Reading a nanobody's interface with a Streptomyces DUF6233 protein

The target is a DUF6233 domain-containing protein from Streptomyces, and the sequence used here may be just one domain of it.

Target sequence: MTTTSHHGSRTPENADEERREAERRQAEERRLPPPEWLIERGLDRSSLVAVHTGDCWDPGKRQMPATREQARDAIRQQVPACSKCRPDTRLGLLE

The binder is a 113-residue nanobody with the starting sequence: QVQLQESGGGLVQPGGSLRLSCAASGTISISLGAGWYRQAPGKERELVASIFFNDSTEYAESVEGRFTISRDNVKNTLYLQMNSLKPEDTAMYYCRDDVRKSWGQGTQVTVSS

Here is the predicted structure of the unmutated complex.
Amino acid sequence: MTTTSHHGSRTPENADEERREAERRQAEERRLPPPEWLIERGLDRSSLVAVHTGDCWDPGKRQMPATREQARDAIRQQVPACSKCRPDTRLGLLE
Amino acid sequence: QVQLQESGGGLVQPGGSLRLSCAASGTISISLGAGWYRQAPGKERELVASIFFNDSTEYAESVEGRFTISRDNVKNTLYLQMNSLKPEDTAMYYCRDDVRKSWGQGTQVTVSS
């Protein structure tokens, strides 16, 4: 190892960049994929108040990841579909 | 119209146990989530326990470790197992579904010596 001390050793800048890149890659690989659907809870933290796509730009603060079938079921039971991301359209539930 | 029916309340000594049930019928389903709430005299109704559509649960700090929420989606019924009851748990207990936000009539739990 080129250094065990932050002060007394010279470390090549390429090695530092490679380490930072490896740390970034490891963090990226540990990141879970974003959910495809979200269900938003209300201010009471219990009510279901909206369904969103996972890429919704305004999904609220209390969203929970949902499967496709959970999102479809919520809309069928009349949980509102977000007007901004239109999960009802993407789920094929429009008439 | 009330389509949630709580039962199982009663008078119990401190340290005792009760199991509450909430039967949902009609268009109400607890499969997308439901919760138990309670209201003591002179206080606002507060959340006691929730179970969400993904089966995760949340509890008020005052009941964690003592109460357990569960459900049977086939019977469309929500449960609350209450152990180690304290006088502070005395309240009217209500269930509510998370979709329609409908309330039951409530069942009284009284913990006193």

The site on the target spans a loop (R45 to L48), strand residues (I39, R41 and M64 to A66), a helix face (Q70, D73, A74 and Q77) and the loop just beyond it (Q78 and V79). Numbering is sequential along each chain and follows no antibody scheme. Every structure and binding verdict here comes from computation, and none from experiment. Each round makes one or more swaps in the binder and compares the result with the working design, the best so far.

Is N54→K in CDR2 worth making? Probably not; binding is predicted to fall. N54 only grazes target M64 and Q70, yet with lysine the binder finds no reliable placement. So faint a contact does not explain the loss, and N54 stays.

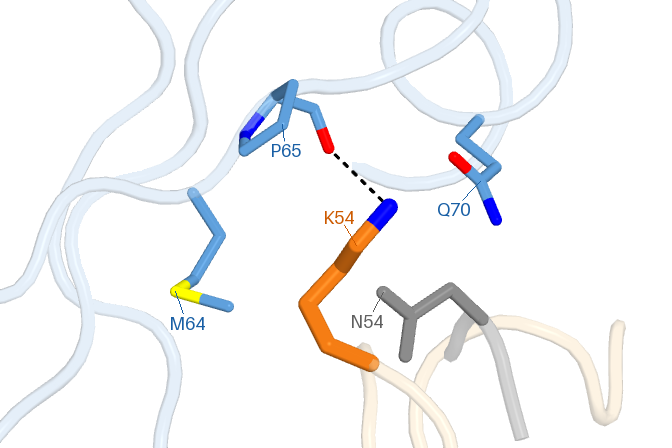
N54→K near target M64, P65 and Q70, with the old side chain gray, the new one orange and target residues blue. Here and below, any dashes link polar atoms that lie close in one sampled model; the discussion ignores those that don't recur across predictions.

Does L32→N in CDR1 sacrifice binding strength? Yes, predicted strength drops. L32 rests against D73, A74 and Q77 of the target helix, while the asparagine variant has no dependable pose. A polar amide is probably a poor cover for the methyl group of A74. Leucine is kept.

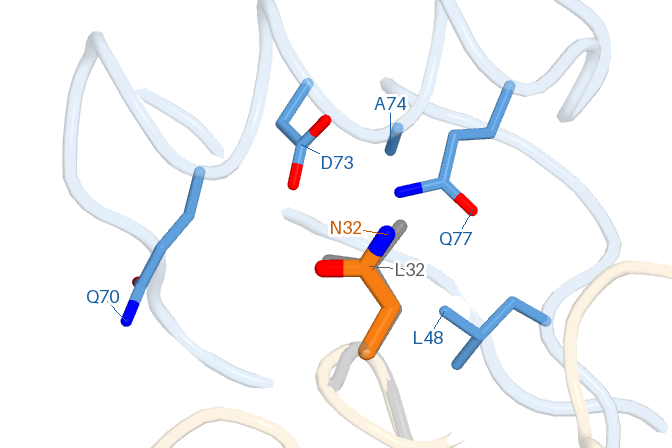
L32→N, laid onto the earlier pose, near target D73, A74 and Q77.

Would you expect I28→S in CDR1 to help this binder engage the target? Yes, it is predicted to help. I28 has no lasting contact, and serine merely brushes target Q77, but neighboring S29 gains a hydrogen bond to Q77. Some contacts elsewhere are lost, so the benefit may be an indirect resettling of the loop. S28 joins the working design.

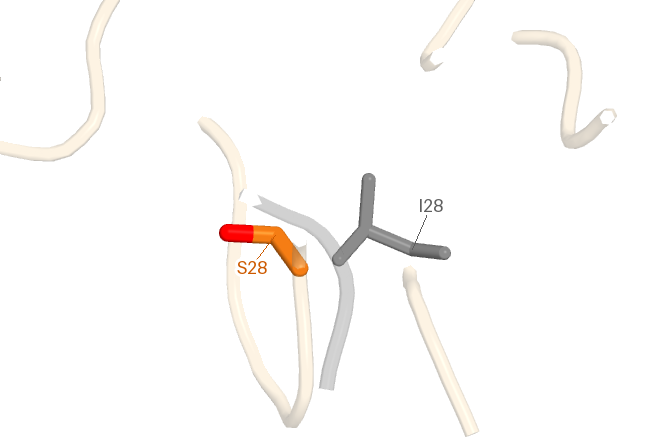
I28→S, with no target residue close enough to draw.

Does the L32→I variant hold onto the target as well as before? Yes, and even better in the model. Leucine now meets target A74 and Q77, whereas isoleucine also reaches L48 and D73, and binder D98 regains a backbone hydrogen bond with L48. Branching nearer the backbone seems to fit this surface better. I32 is carried forward.

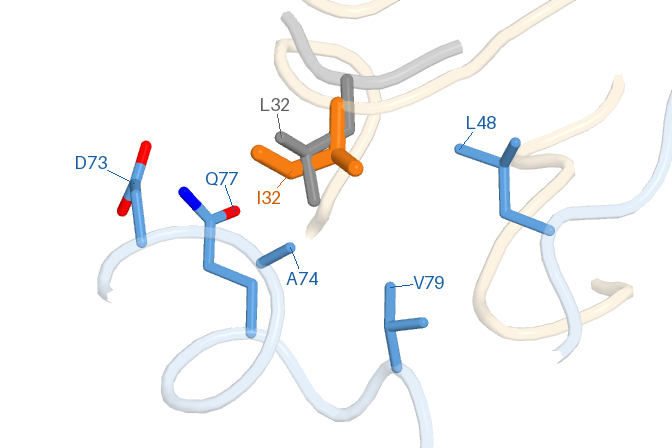
L32→I among target L48, D73, A74 and Q77.

How does G33→F in CDR1 change affinity? It is predicted to lower it sharply. Glycine lightly touches target L48, and with phenylalanine no credible complex emerges. The ring may be hard to accommodate among its present neighbors, though no contacts are available to show that. The working design keeps G33.

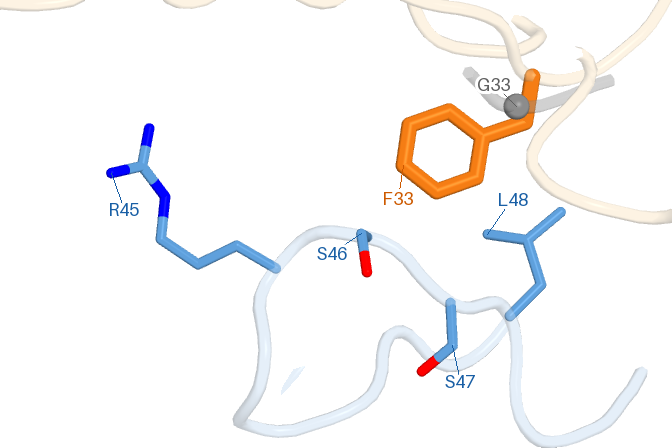
G33→F beside target R45, S46, S47 and L48.

Is D98→M in CDR3 worthwhile? Probably, yes; a gain in binding is predicted. Both residues touch target S46 and form a backbone hydrogen bond with L48, but methionine also lies against S47. A flexible, uncharged chain plausibly covers this loop without the cost of burying a carboxylate. M98 is adopted.

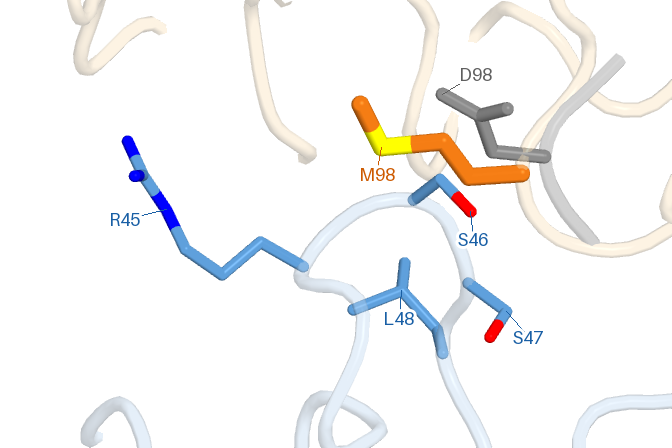
D98→M against target S46, S47 and L48.

Does going back with I32→L cost binding strength? Yes, the model says it does. Leucine retains target A74 and Q77 but gives up D73. Although binder R96 gains a salt bridge to target D44, the result again favors the shape of isoleucine, which stays.

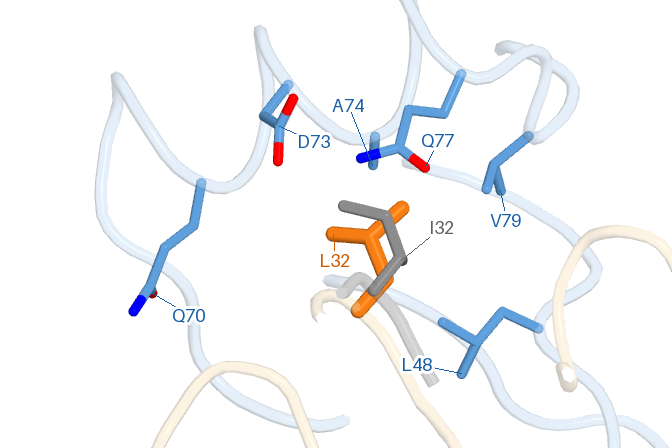
I32→L near target D73, A74 and Q77.

Should I32→N help the binder engage the target? No, it is predicted to hinder engagement greatly. Asparagine hydrogen-bonds to target D73 and the backbone of A74, but isoleucine's snug contact with the helix disappears, as do hydrogen bonds from binder S29 and S31 to target Q77. The new polar links apparently cannot repay that loss, so I32 remains.

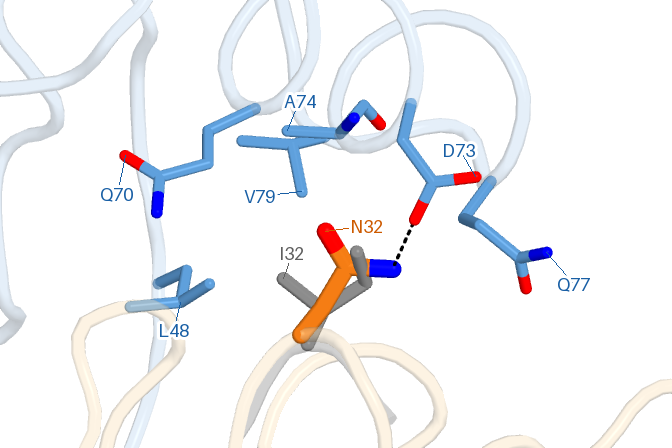
I32→N near target D73, A74 and Q77.

With F52→Q in CDR2, does the binder hold on as well as before? No, its modelled hold is much weaker. F52 lies against target R41, L48 and M64, while glutamine keeps only M64. A flat ring likely suits the arginine and the two greasy side chains better than a slim amide does. F52 is retained.

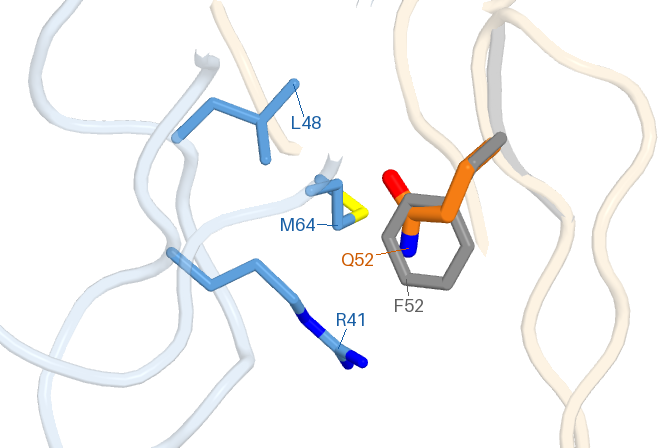
F52→Q near target R41, L48 and M64, with the old binder laid onto the new pose.

What does R100→P in CDR3 do to affinity? The prediction is that it falls. Arginine skims target Q77 and Q78, whereas proline sits against S47, and hydrogen bonds from binder S29 and S31 to target Q77 vanish. Proline's rigid backbone may shift the loop and its neighbors. R100 stays.

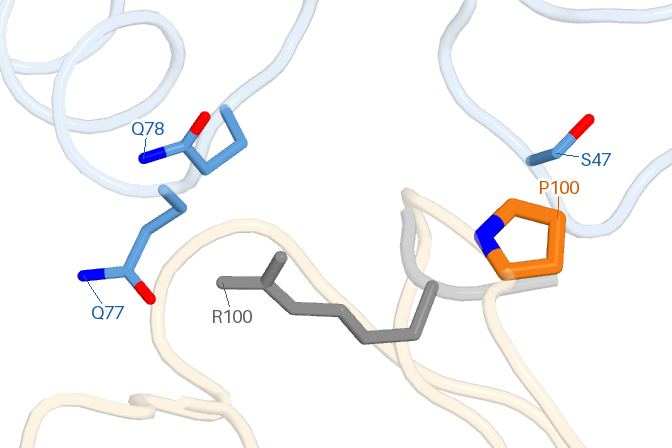
R100→P near target S47, Q77 and Q78.

Is I32→Y worth trying? Probably not; binding is predicted to fall steeply. Tyrosine keeps target D73, A74 and Q77, reaches Q70 and hydrogen-bonds to D73, while binder S31 loses its bond to Q77. These contacts hardly explain so large a drop, though the ring may be too bulky. I32 is kept.

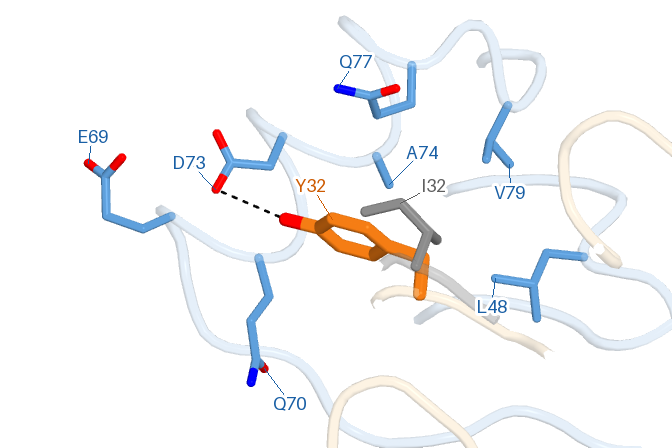
I32→Y along target Q70, D73, A74 and Q77.

Does F52→W give up binding strength? Yes, some predicted strength is lost. Tryptophan keeps target R41 and L48 and adds S46 and S47, but leaves M64. Binder Y37 and R96 also lose contacts with the target loop, suggesting that the larger ring intrudes there. Phenylalanine remains.

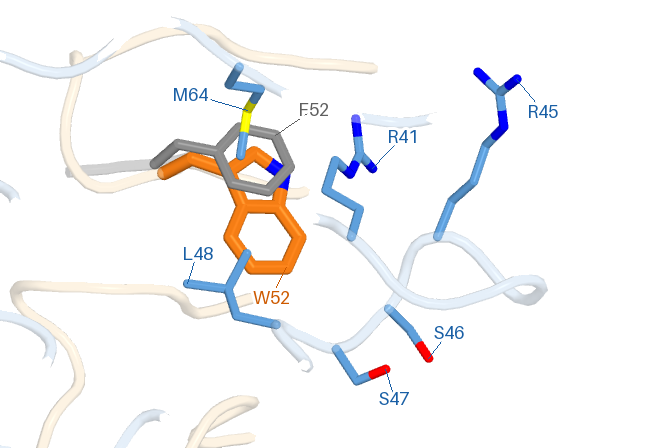
F52→W among target R41, S46, S47, L48 and M64.

Would you expect S29→A in CDR1, with S50→V and F53→T in CDR2, to help engagement? No, together they are predicted to hinder it severely. Beforehand, S29 hydrogen-bonds to target Q77, S50 grazes R41, and F53 covers I39, M64, A66 and Q70. The variant has no trustworthy pose. Losing a hydroxyl or a broad nonpolar ring could matter, but no single swap can be blamed, and none is kept.

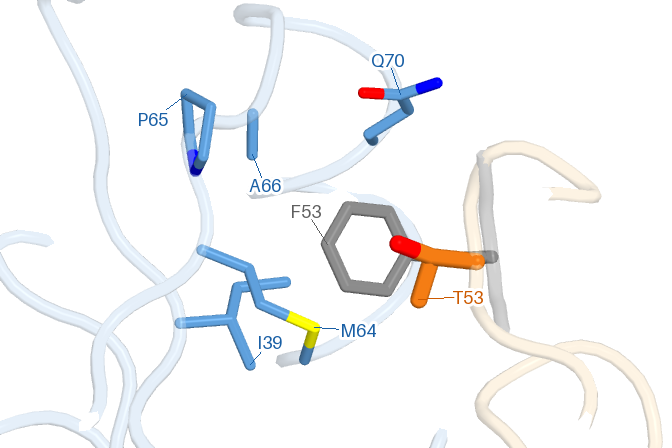
F53→T, laid onto the earlier pose, near target I39, M64, A66 and Q70.

Does a variant with S31→N, G33→Y and R100→T hold on as well as before? No, it is predicted to hold far less well. S31 in CDR1 hydrogen-bonds to target Q77, while G33 and R100 make only glancing contacts. With the swaps the binder cannot be placed reliably, which leaves their separate effects unknown. The working design is unchanged.

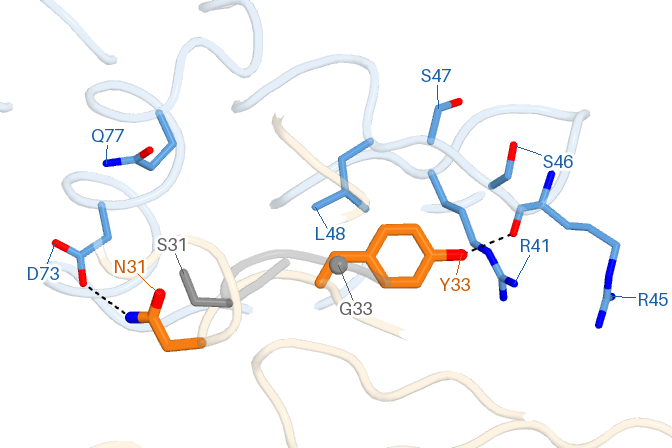
G33→Y and S31→N near target S46, S47, L48, D73 and Q77.

How does M98→L affect affinity? It probably lowers it, by the model's estimate. Leucine preserves the contact with target S46 and the backbone bond to L48 but misses S47, just as aspartate did. Methionine's longer, unbranched chain seems to matter beyond simple greasiness, and it stays.

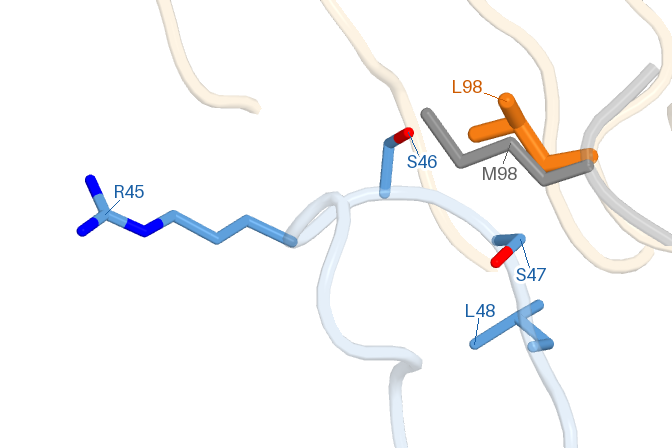
M98→L beside target S46, S47 and L48.

Is R96→N in CDR3 worth it? Not for binding; little change is expected. Arginine hydrogen-bonds to both the side chain and backbone of target S46, which asparagine scarcely reaches. New contacts may compensate: binder S50 bonds to target R41, and binder M98 and W103 meet target L48 and S46, respectively. R96 looks dispensable but is left in place.

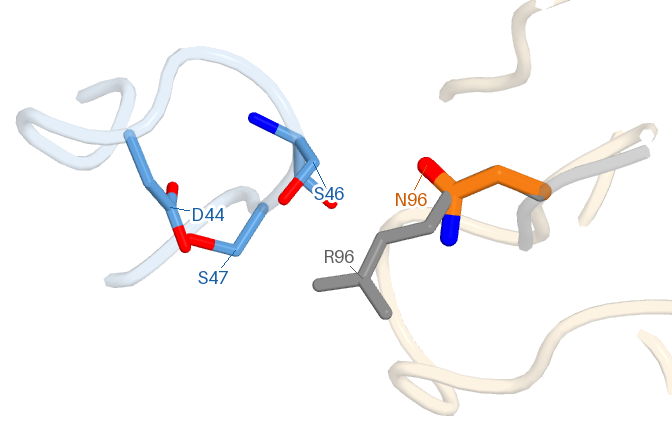
R96→N near target D44, S46 and S47.

Do I30→L and G33→F in CDR1, with K101→Q in CDR3, sacrifice binding strength? No, predicted strength improves. Neither residue at 30 makes a lasting contact. F33 spreads over target S46, S47 and L48, where glycine only brushed L48, and Q101 trades lysine's contact with S47 for a hydrogen bond to the S46 backbone. All three are carried forward, and none can take sole credit. G33→F alone fared badly earlier, so its effect seems to depend on the companion swaps, on M98 acquired since, or on both.

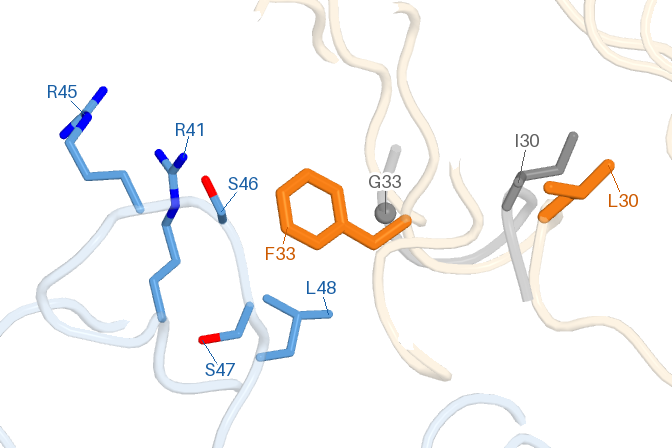
G33→F and I30→L, shown with target R45, S46, S47 and L48.

Would F33→D help the binder engage the target? No, it is expected to hinder engagement badly. The ring's cover over target S46, S47 and L48 is removed, and no convincing pose remains. A short, charged side chain is probably ill suited to lying against L48. F33 stays.

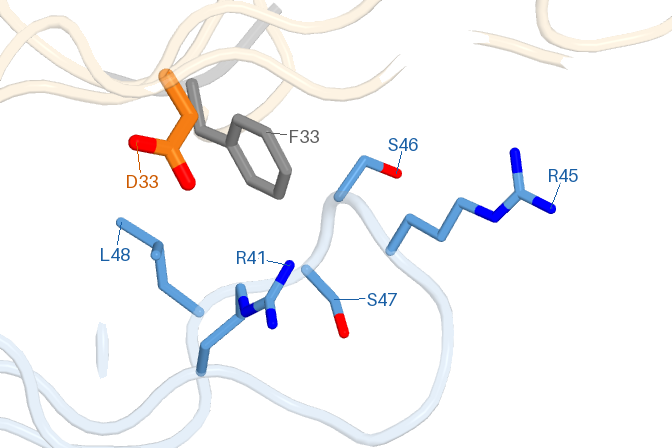
F33→D beside target S46, S47 and L48.

Does the S28→T variant hold onto the target as well as before? No, it holds less well in the model. Serine's faint touch on target Q77 goes, along with the hydrogen bond from binder Y37 to target S46. Threonine branches near the backbone like the original isoleucine, which may disturb CDR1, but the contacts leave the cause uncertain. S28 is kept.

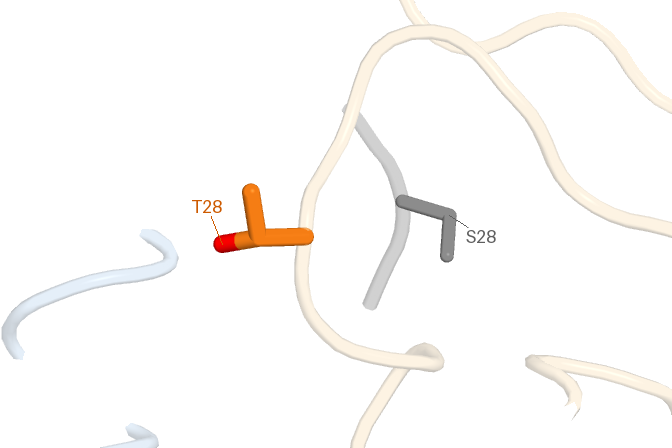
S28→T, with the old binder laid onto the new pose and no target residue close enough to draw.

The best design overall carries I28→S, I30→L, L32→I, G33→F, D98→M and K101→Q. It is predicted to bind far better than the starting nanobody, and its interface is modelled with confidence.

Final sequence: QVQLQESGGGLVQPGGSLRLSCAASGTSSLSIFAGWYRQAPGKERELVASIFFNDSTEYAESVEGRFTISRDNVKNTLYLQMNSLKPEDTAMYYCRDMVRQSWGQGTQVTVSS

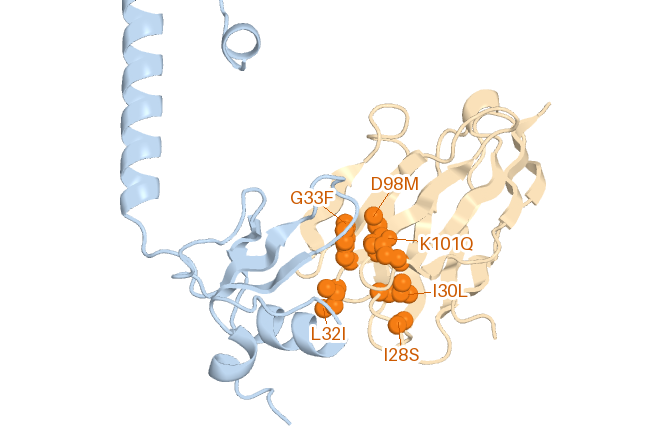
The final complex, with the target pale blue, the binder pale orange and side chains that differ from the start as orange spheres.

Against the target helix, the predictions favor a compact, branched hydrophobe at binder position 32, with isoleucine ahead of leucine, asparagine and tyrosine. Nearby, unbranched serine is preferred at 28, and S29 bonds to the backbone of target Q77. Over the target strands, they favor phenylalanine at 52, covering R41 and M64, rather than glutamine or tryptophan. Binder F53 covers target I39, M64, A66 and Q70, and binder E58 forms salt bridges with target R41 and R45, although neither is tested alone.

At the target's S46 to L48 loop, the predictions favor flexible methionine at binder 98 and, in the company of L30, M98 and Q101, phenylalanine at 33. Binder Y37 and Q101 supply hydrogen bonds to target S46, while binder V99 and R100 rest against target Q78. The choices to avoid are aspartate at 33 or 98, leucine at 98, lysine at 54, proline at 100, and trading well-fitted nonpolar contact at 32 for extra hydrogen bonds.